# Substitutions in a minibinder against TsaE

The target is the bacterial tRNA threonylcarbamoyladenosine biosynthesis protein TsaE.

Target sequence: MSRSPAQTRTLAARLGEELAPGDVVALQGELGSGKTEFVKGLAQGLGVAPEVPVTSPSFVLVHEYPGRLKLMHLDLYRLEKLPPELLPDLEEYLFGPQVTAIEWAERLDKLLPENHLEVQLTITGETQREITLTGHGPRGRRLLEVLVEGDI

Starting binder sequence: SAAVRMRELDGFVARVAAAQRRRFGARVEVRRSGDRYSMTVTRPSGRRFALFASARINPDGSLTLIIRVNNN

The predicted pose of the binder on its target:
């Protein structure tokens, strides 16, 4: 797996080039594990202009970035449990025509669509990293293949 | 079905091994144990990592692929 921010962005950019309407990328991992760097790469691969800042939306929940497809960037870090009033908005993001990348996606367990890619980033030691990729449905499996055939 | 699961996993692992060999010049050692695969990838740079692959059939009949990559 990639061990630098630039390598993480380059790998995710290859995925971003393959994203299609409705794709969902669910990111999990502790603070500092590389989730936001992965989203920066996705944005790059979608053609989001380099001057557009891609930063964690943890305080505001959602950032949107214009690219080849609109990228919806969610961060659920501050939501210990999902308020019911947010469910319609989340459903719109998850089942709409945009691409959606979600940090701290474990908070969505049963709400995730049938097709999605799950990316779990784990720091296992000082120089050791682990990534677990789970491809759900035909689209999720295709996205997983793009990553593992790259410079993972 | 278990047979579909294994055919999909077999194909997936073969494609990943081929991609690592072709795109990166890597040496790839593939081992199957039951319904799971492990792969050791050694790049010309000396980078070495392990990839573990498995799959499951969901209740609705769809296939989920699971890949764990350990990087030293």
């Amino acid at each position: 797996m990639s061990r630098s921010p630039a390598q993480t962005r380059t790998l995710a950019a290859r995925l971003g080039e393959e994203l299609a309407p409705g794709d969902v990328v669910a990111l999990q991992g502790e603070l500092g594990s590389g989730k936001t760097e992965f989203v920066k790469g996705l944005a790059q691969g979608l053609g989001v202009a380099p001057e557009v800042p891609v930063t964690s939306p943890s305080f505001v929940l959602v950032h949107e970035y214009p690219g080849r497809l609109k990228l919806m960037h969610l961060d659920l870090y501050r939501l210990e449990k999902l308020p019911p009033e947010l469910l319609p908005d989340l459903e719109e993001y998850l089942f709409g025509p945009q691409v959606t990348a979600i940090e701290w996606a474990e908070r969505l367990d049963k709400l995730l669509p049938e097709n999605h890619l799950e990316v779990q980033l784990t720091i296992t030691g000082e120089t050791q990293r682990e990534i677990t990729l789970t491809g759900h449905g035909p689209r999720g499996r295709r996205l997983l293949e793009v990553l593992v055939e790259g410079d993972i | 079905s278990a047979a579909v699961r294994m055919r999909e996993l077999d194909g997936f692992v073969a494609r990943v091994a081929a991609a690592q060999r072709r795109r990166f010049g890597a040496r790839v050692e593939v081992r199957r144990s039951g319904d799971r695969y492990s792969m050791t990838v050694t790049r010309p740079s000396g980078r070495r990592f392990a990839l573990f692959a498995s799959a499951r059939i969901n209740p609705d009949g769809s296939l989920t692929l699971i890949i764990r990559v350990n990087n030293n």

All structures and changes in binding described here were predicted by computer, not measured in experiments.

## 1. Phe49 to Met and Leu63 to Ser

In the binder, Phe49 rested against target Ile152, while Leu63 lay against target Arg141 and hydrogen-bonded to it through the backbone. The variant was a poorer predicted binder than the start. Met49 still reached Ile152, and Ser63 traded packing on Arg141 for another hydrogen bond. Reduced nonpolar contact may have been the cost, though neither substitution was tested alone.

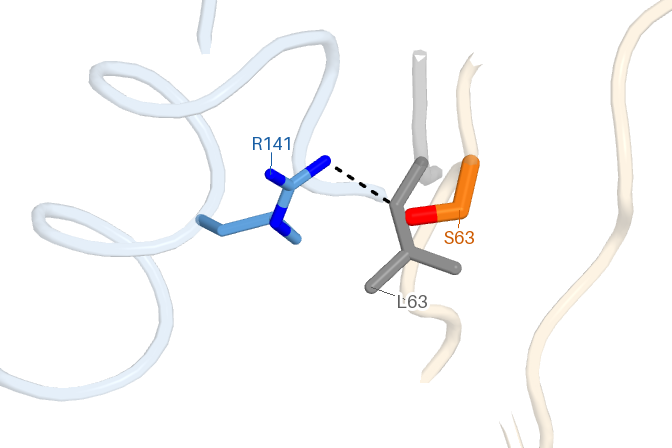
Leu63 to Ser beside target Arg141, with the old side chain gray, the new one orange and target residues blue. Throughout, dashed lines are the polar contacts of just the one model drawn; the description keeps to bonds found in a majority of the models.

## 2. Arg23 to Asn and Asn70 to Gly

Arg23, on the binder's helix, formed a salt bridge and a backbone hydrogen bond with target Glu149, but sat near the like-charged target Arg14. Asn70 only grazed target Arg129 and Glu130. The pair was predicted to be beneficial and became the running best. Asn23 kept the hydrogen bond, Gly70 made no lasting contact, and binder Ile66 gained contact with target Thr134. Relief of charge repulsion may have outweighed the lost salt bridge, although the glycine could also have contributed.

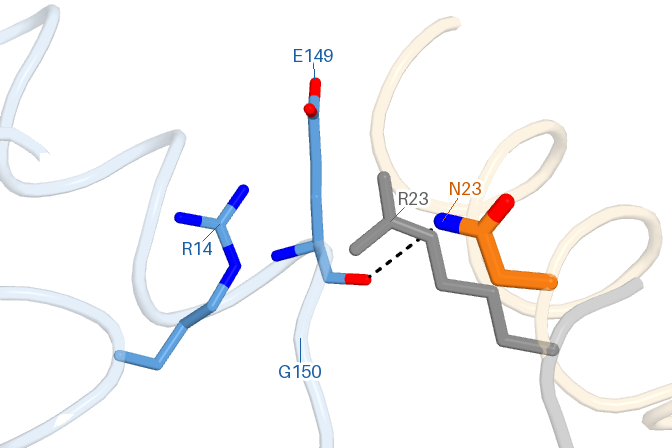
Arg23 to Asn, with target Arg14, Glu149 and Gly150.

## 3. Asn23 to Phe

The new Asn23 hydrogen-bonded to the backbone of target Glu149. Replacing it was predicted to be strongly deleterious. Phe23 found no stable contact, suggesting that a bulky ring unable to donate a hydrogen bond suited this polar spot badly.

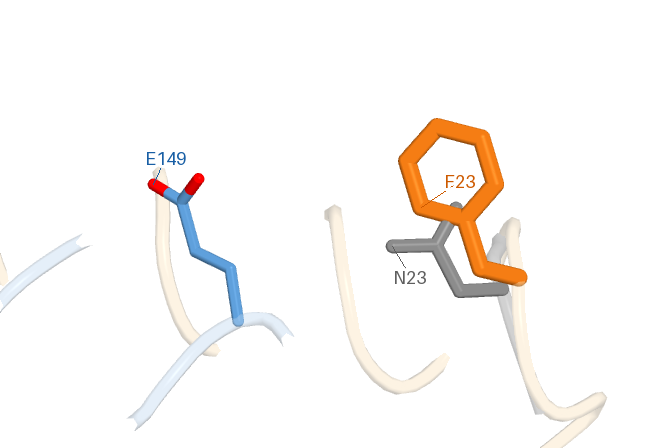
Asn23 to Phe near target Glu149.

## 4. Leu63 to Tyr

Leu63 still lay against target Arg141. Tyrosine here was predicted to be neutral, and was not kept. It preserved the packing and backbone bond and added a hydrogen bond to Arg141, while binder Thr64 met target His136. The ring seemed an adequate replacement for leucine, but the extra contacts brought no evident gain.

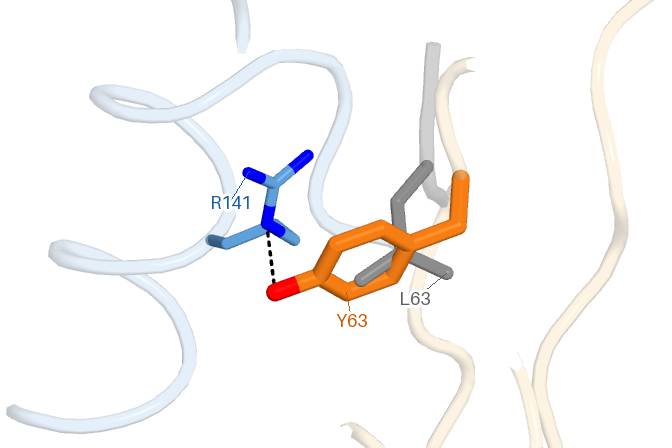
Leu63 to Tyr beside target Arg141.

## 5. Arg15 to Gln and Ile67 to Phe

Binder Arg15 formed a salt bridge with target Glu145. Ile67, on the binder's fourth strand, paired with the backbone of target Leu133 and touched Leu144 and Val148. This variant was a much poorer predicted binder. Gln15 bonded to Glu149 instead, and Phe67 lost Leu144. Binder Glu8 gained a salt bridge with target Arg141, but binder Leu63 and Val69 lost packing against Arg141 and Ile131, respectively. Either the missing charge or a ring disturbing the strand's fit could have been responsible.

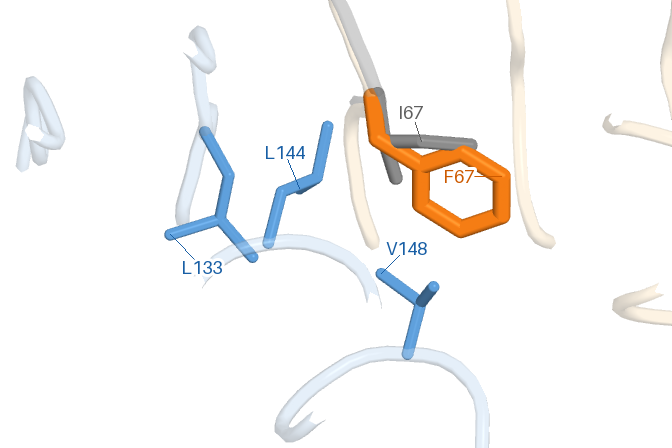
Ile67 to Phe, with target Leu133, Leu144 and Val148.

## 6. Leu63 to Met and Ile66 to Leu

Leu63 contacted target Arg141, and Ile66 contacted target Thr134. Though chemically mild, the substitutions were together predicted to be highly deleterious. Met63 kept leucine's contacts, while Leu66 touched Thr132 instead. The contacts hardly explain so large a loss, although isoleucine generally favors strands more than leucine does.

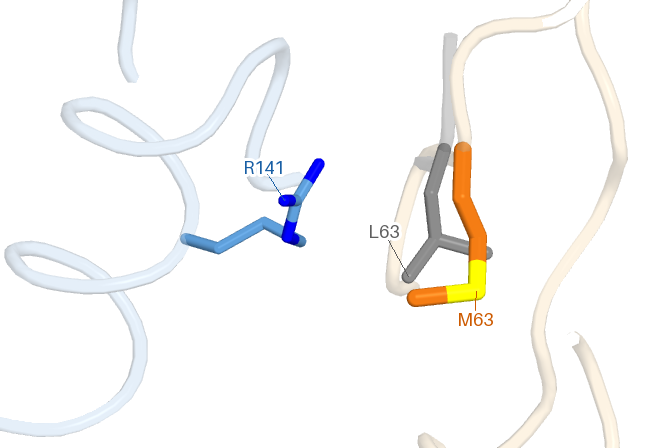
Leu63 to Met beside target Arg141.

## 7. Leu63 to Lys

This time Leu63, the neighbor of target Arg141, changed alone. The result was a poorer predicted binder. Lys63 retained both the packing and the backbone bond, so the penalty may have come from placing a positive charge beside arginine.

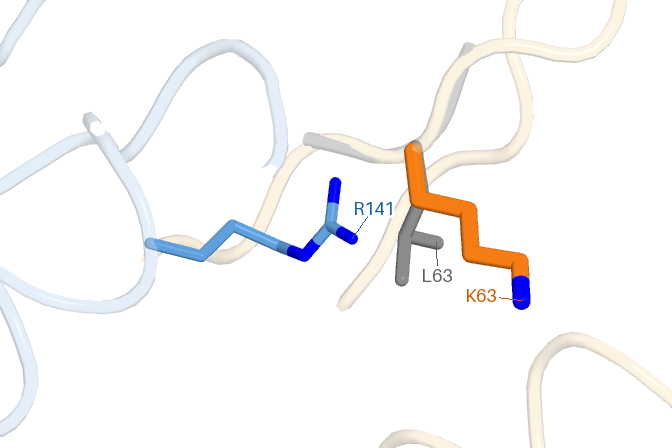
Leu63 to Lys beside target Arg141.

## 8. Ala19 to Leu

Ala19, on the binder's helix, sat against target Glu149. Enlarging it was predicted to be strongly deleterious. Leu19 still touched Glu149, but binder Gln20 lost its hydrogen bonds to the backbone of target Val148 and Gly150, and Asn23 lost its bond to Glu149. The larger side chain probably held the helix away from the target's C-terminal segment.

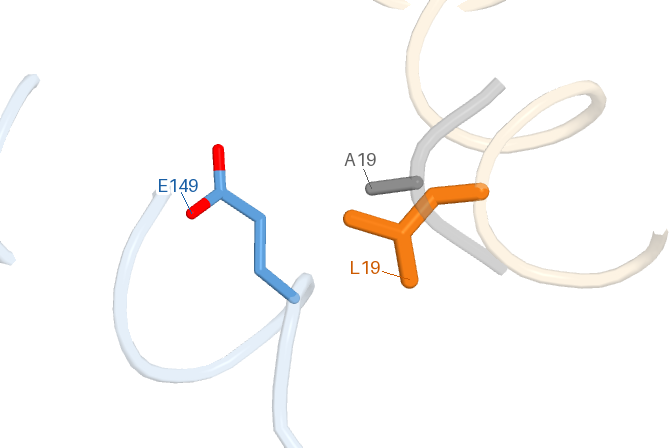
Ala19 to Leu against target Glu149.

## 9. Arg68 to Lys

Binder Arg68 formed a salt bridge with target Glu130. Lysine left predicted binding about the same and was not adopted. It maintained the bridge and also lay along Glu130, so either positive side chain apparently served.

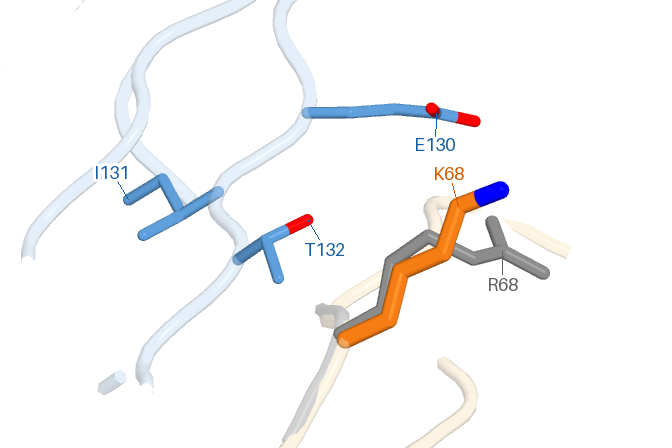
Arg68 to Lys, with target Glu130, Ile131 and Thr132.

## 10. Arg68 to Tyr

This substitution removed the charge with which Arg68 engaged target Glu130. The variant was a far better predicted binder and became the running best.

Tyr68 rested against Glu130, and the pose shifted. Binder Leu51 reached target Val148 and Ile152, and the backbone of binder Gly61 bonded to target Arg141. Binder Arg47 moved away from the like-charged target Arg3, while Phe12 lost target Leu144 and Asn23 lost its hydrogen bond. In the new pose, the fourth strand's pairing had slid by two residues, so that Leu65 took over from Ile67 opposite target Leu133. The gain probably owed more to this rearrangement than to the ring's own contact.

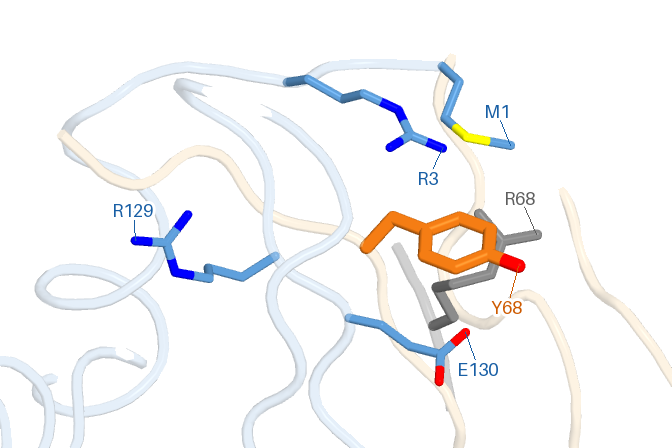
Arg68 to Tyr, with the old binder laid onto the new pose and target Met1, Arg3, Arg129 and Glu130 drawn.

## 11. Thr64 to Val

Binder Thr64 now hydrogen-bonded to target Thr134. The substitution was predicted to be neutral, leaving the running best in place. Valine, similar in shape, leaned against Thr134 instead, suggesting that the hydroxyl was dispensable.

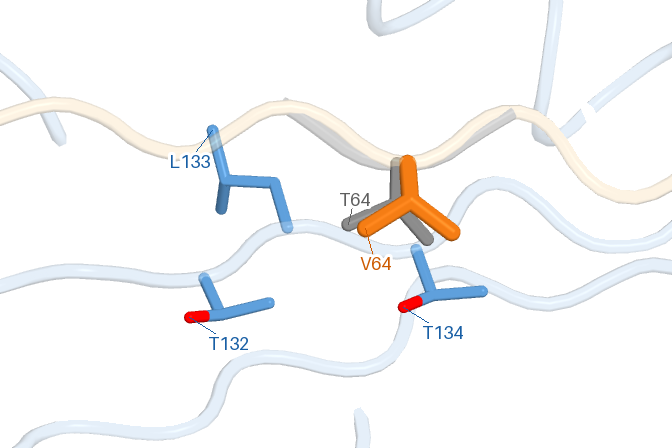
Thr64 to Val, with target Thr132, Leu133 and Thr134.

## 12. Ala19 to Asn and Gly70 to Gln

Ala19 lay against target Glu149, while Gly70 brushed the target's first helix, Thr127 and Gln128. A much poorer predicted binder resulted. Asn19 bonded to the Glu149 backbone, Gln70 met Gln128, and the pose moved. Binder Tyr68 gained target Thr124 and Gln128, but on the helix Arg15 lost its salt bridge, and Val16 and Gln20 lost their hold on target Val148. This resembled the crowding inferred for Leu19, though Gln70 may have shared the blame.

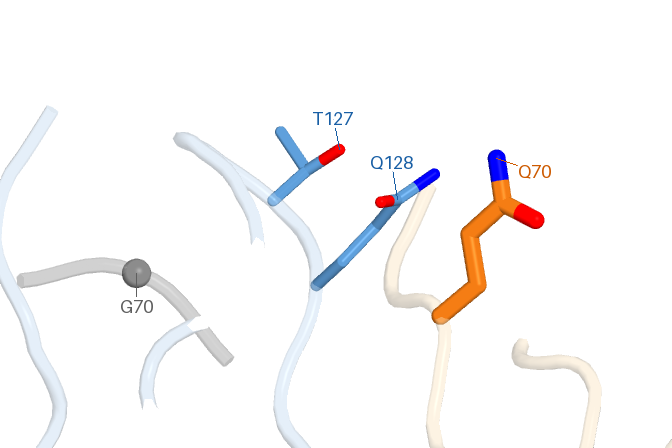
Gly70 to Gln near target Thr127 and Gln128, with the old binder laid onto the new pose.

## 13. Ala50 to Gly and Tyr68 to Phe

Ala50 had no persistent target contact, and Tyr68 rested on target Glu130. Predicted binding was essentially unchanged, and neither substitution was retained. Gly50 skimmed target Met1 and Phe68 stayed against Glu130, implying little need for the tyrosine hydroxyl.

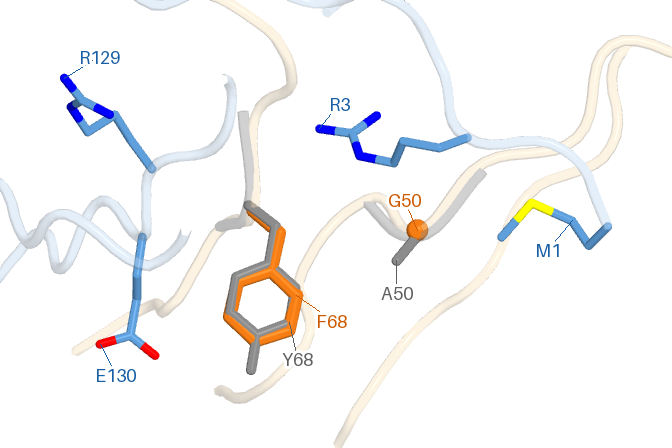
Tyr68 to Phe and Ala50 to Gly, with target Met1, Arg3, Arg129 and Glu130.

## 14. Phe12 to Met and Arg48 to Trp

Binder Phe12 touched target Glu145 and Val148, whereas Arg48 scarcely reached target Ser2. The combination was predicted to be neutral and was set aside. Met12 lost Val148. Trp48 lay against target Arg3 and made backbone bonds with Ser2 and Ser4, and binder Thr42 and Gly46 also engaged this N-terminal tail. Gains and losses may have cancelled, or both may have mattered little.

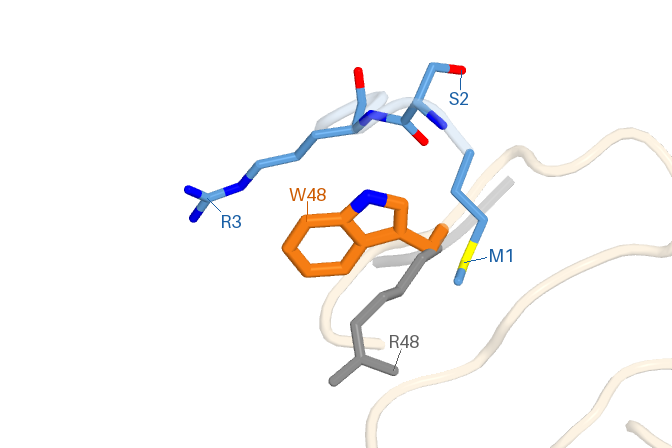
Arg48 to Trp, with target Met1, Ser2 and Arg3.

## 15. Asn71 to Asp

Binder Asn71 paired with target Thr127, backbone to backbone. Aspartate was predicted to be neutral and was not carried forward. The pairing survived, as expected for a main-chain interaction, and binder Asn23 regained its bond to target Glu149 without apparent benefit.

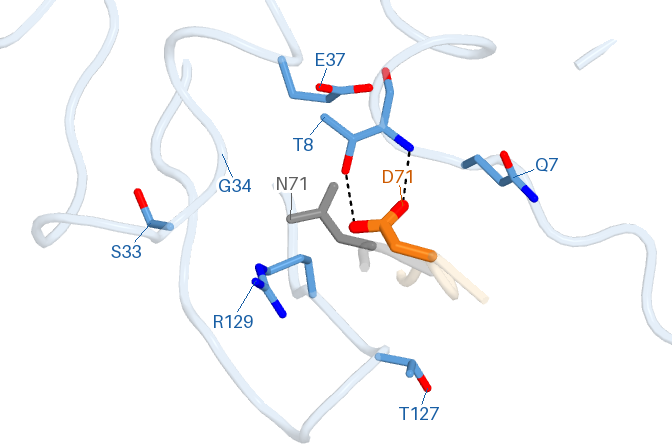
Asn71 to Asp, with nearby target residues including Gln7, Thr8, Thr127 and Arg129.

## 16. Ile66 to Thr and Tyr68 to Arg

Both Ile66 and Tyr68 contacted target Glu130. The variant was neither a better nor a poorer predicted binder, so the running best stood. Thr66 kept its contact, and Arg68 restored the salt bridge. Given the earlier gain from tyrosine, this was surprising, and the contacts do not explain it. At least alongside Thr66, a ring at position 68 was not required.

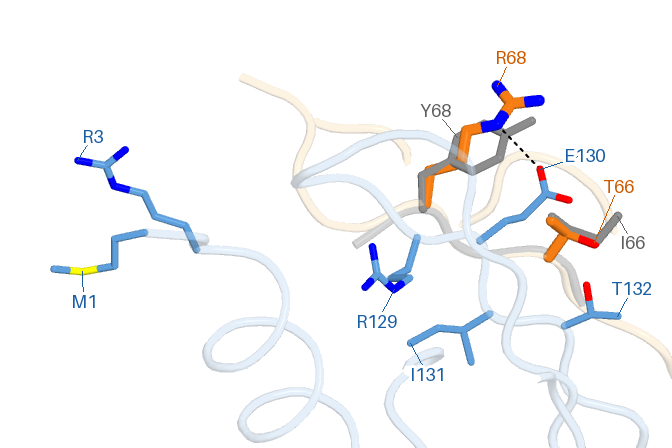
Tyr68 to Arg and Ile66 to Thr, with target residues including Arg129, Glu130, Ile131 and Thr132.

## 17. Phe24 to Arg

Binder Phe24 covered target Gly150 and Asp151. Arginine made no appreciable difference to predicted binding and was dropped. It touched only Asp151, without forming a salt bridge, which suggested a tolerant position at the interface's edge.

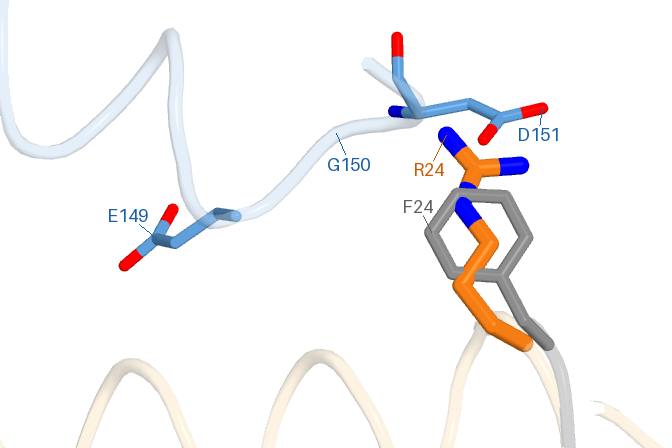
Phe24 to Arg, with target Glu149, Gly150 and Asp151.

## 18. Phe24 to Tyr and Ile66 to Thr

Phe24 again started against target Gly150 and Asp151, and Ile66 against target Glu130. The pair was predicted to be neutral and was not kept. Those contacts persisted, and Tyr24 added a hydrogen bond to the Asp151 backbone, perhaps too exposed to water to count for much.

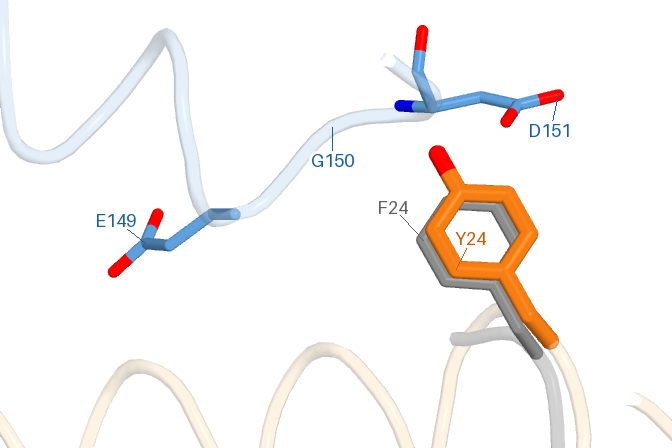
Phe24 to Tyr, with target Glu149, Gly150 and Asp151.

## The best design and what TsaE favors

Variant 10 was best overall, carrying Arg23 to Asn, Arg68 to Tyr and Asn70 to Gly. It was a far better predicted binder than the start, with a confidently modelled interface.

Final binder sequence: SAAVRMRELDGFVARVAAAQRRNFGARVEVRRSGDRYSMTVTRPSGRRFALFASARINPDGSLTLIIYVGNN

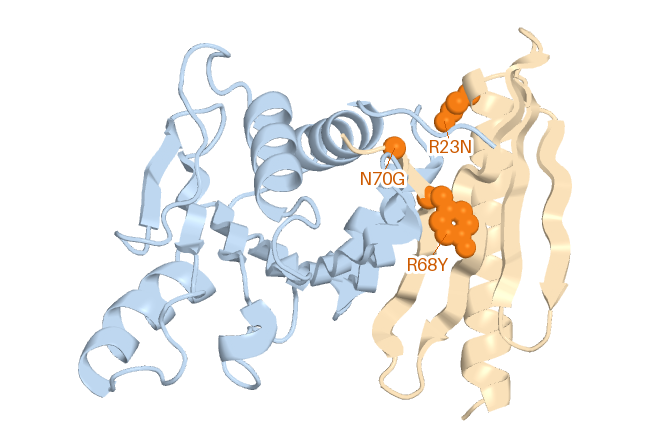
The final complex, with the target pale blue, the binder pale orange and side chains that differ from the start as orange spheres.

The predictions favor a binder strand that pairs with the target's backbone from Thr127 to Gly135, using binder positions 63, 65, 67, 69 and 71. Nonpolar side chains suit its buried face: Leu63 and Leu65 against target Leu144, Ile67 against Leu11, Val69 against Ile131, and neighboring Leu51 against Val148 and Ile152. Position 68, beside target Glu130, did best on changing to tyrosine, though phenylalanine and arginine matched it in paired substitutions.

On the helix, the predictions favor small Ala19, which appears to let Val16 and Gln20 reach the target around Val148. Asn23 suited its polar surroundings, and binder Glu8, Arg15 and Arg43 complemented target Arg141, Glu145 and Asp151, respectively. Binder positions 24, 64 and 71 tolerated the changes tried.

The predictions argue against bulk at position 19 and, at least in the earlier pose, against phenylalanine at 23 or lysine at 63. Extra hydrogen bonds at the margins brought little predicted benefit, whereas the largest gain came with a new seating of the binder.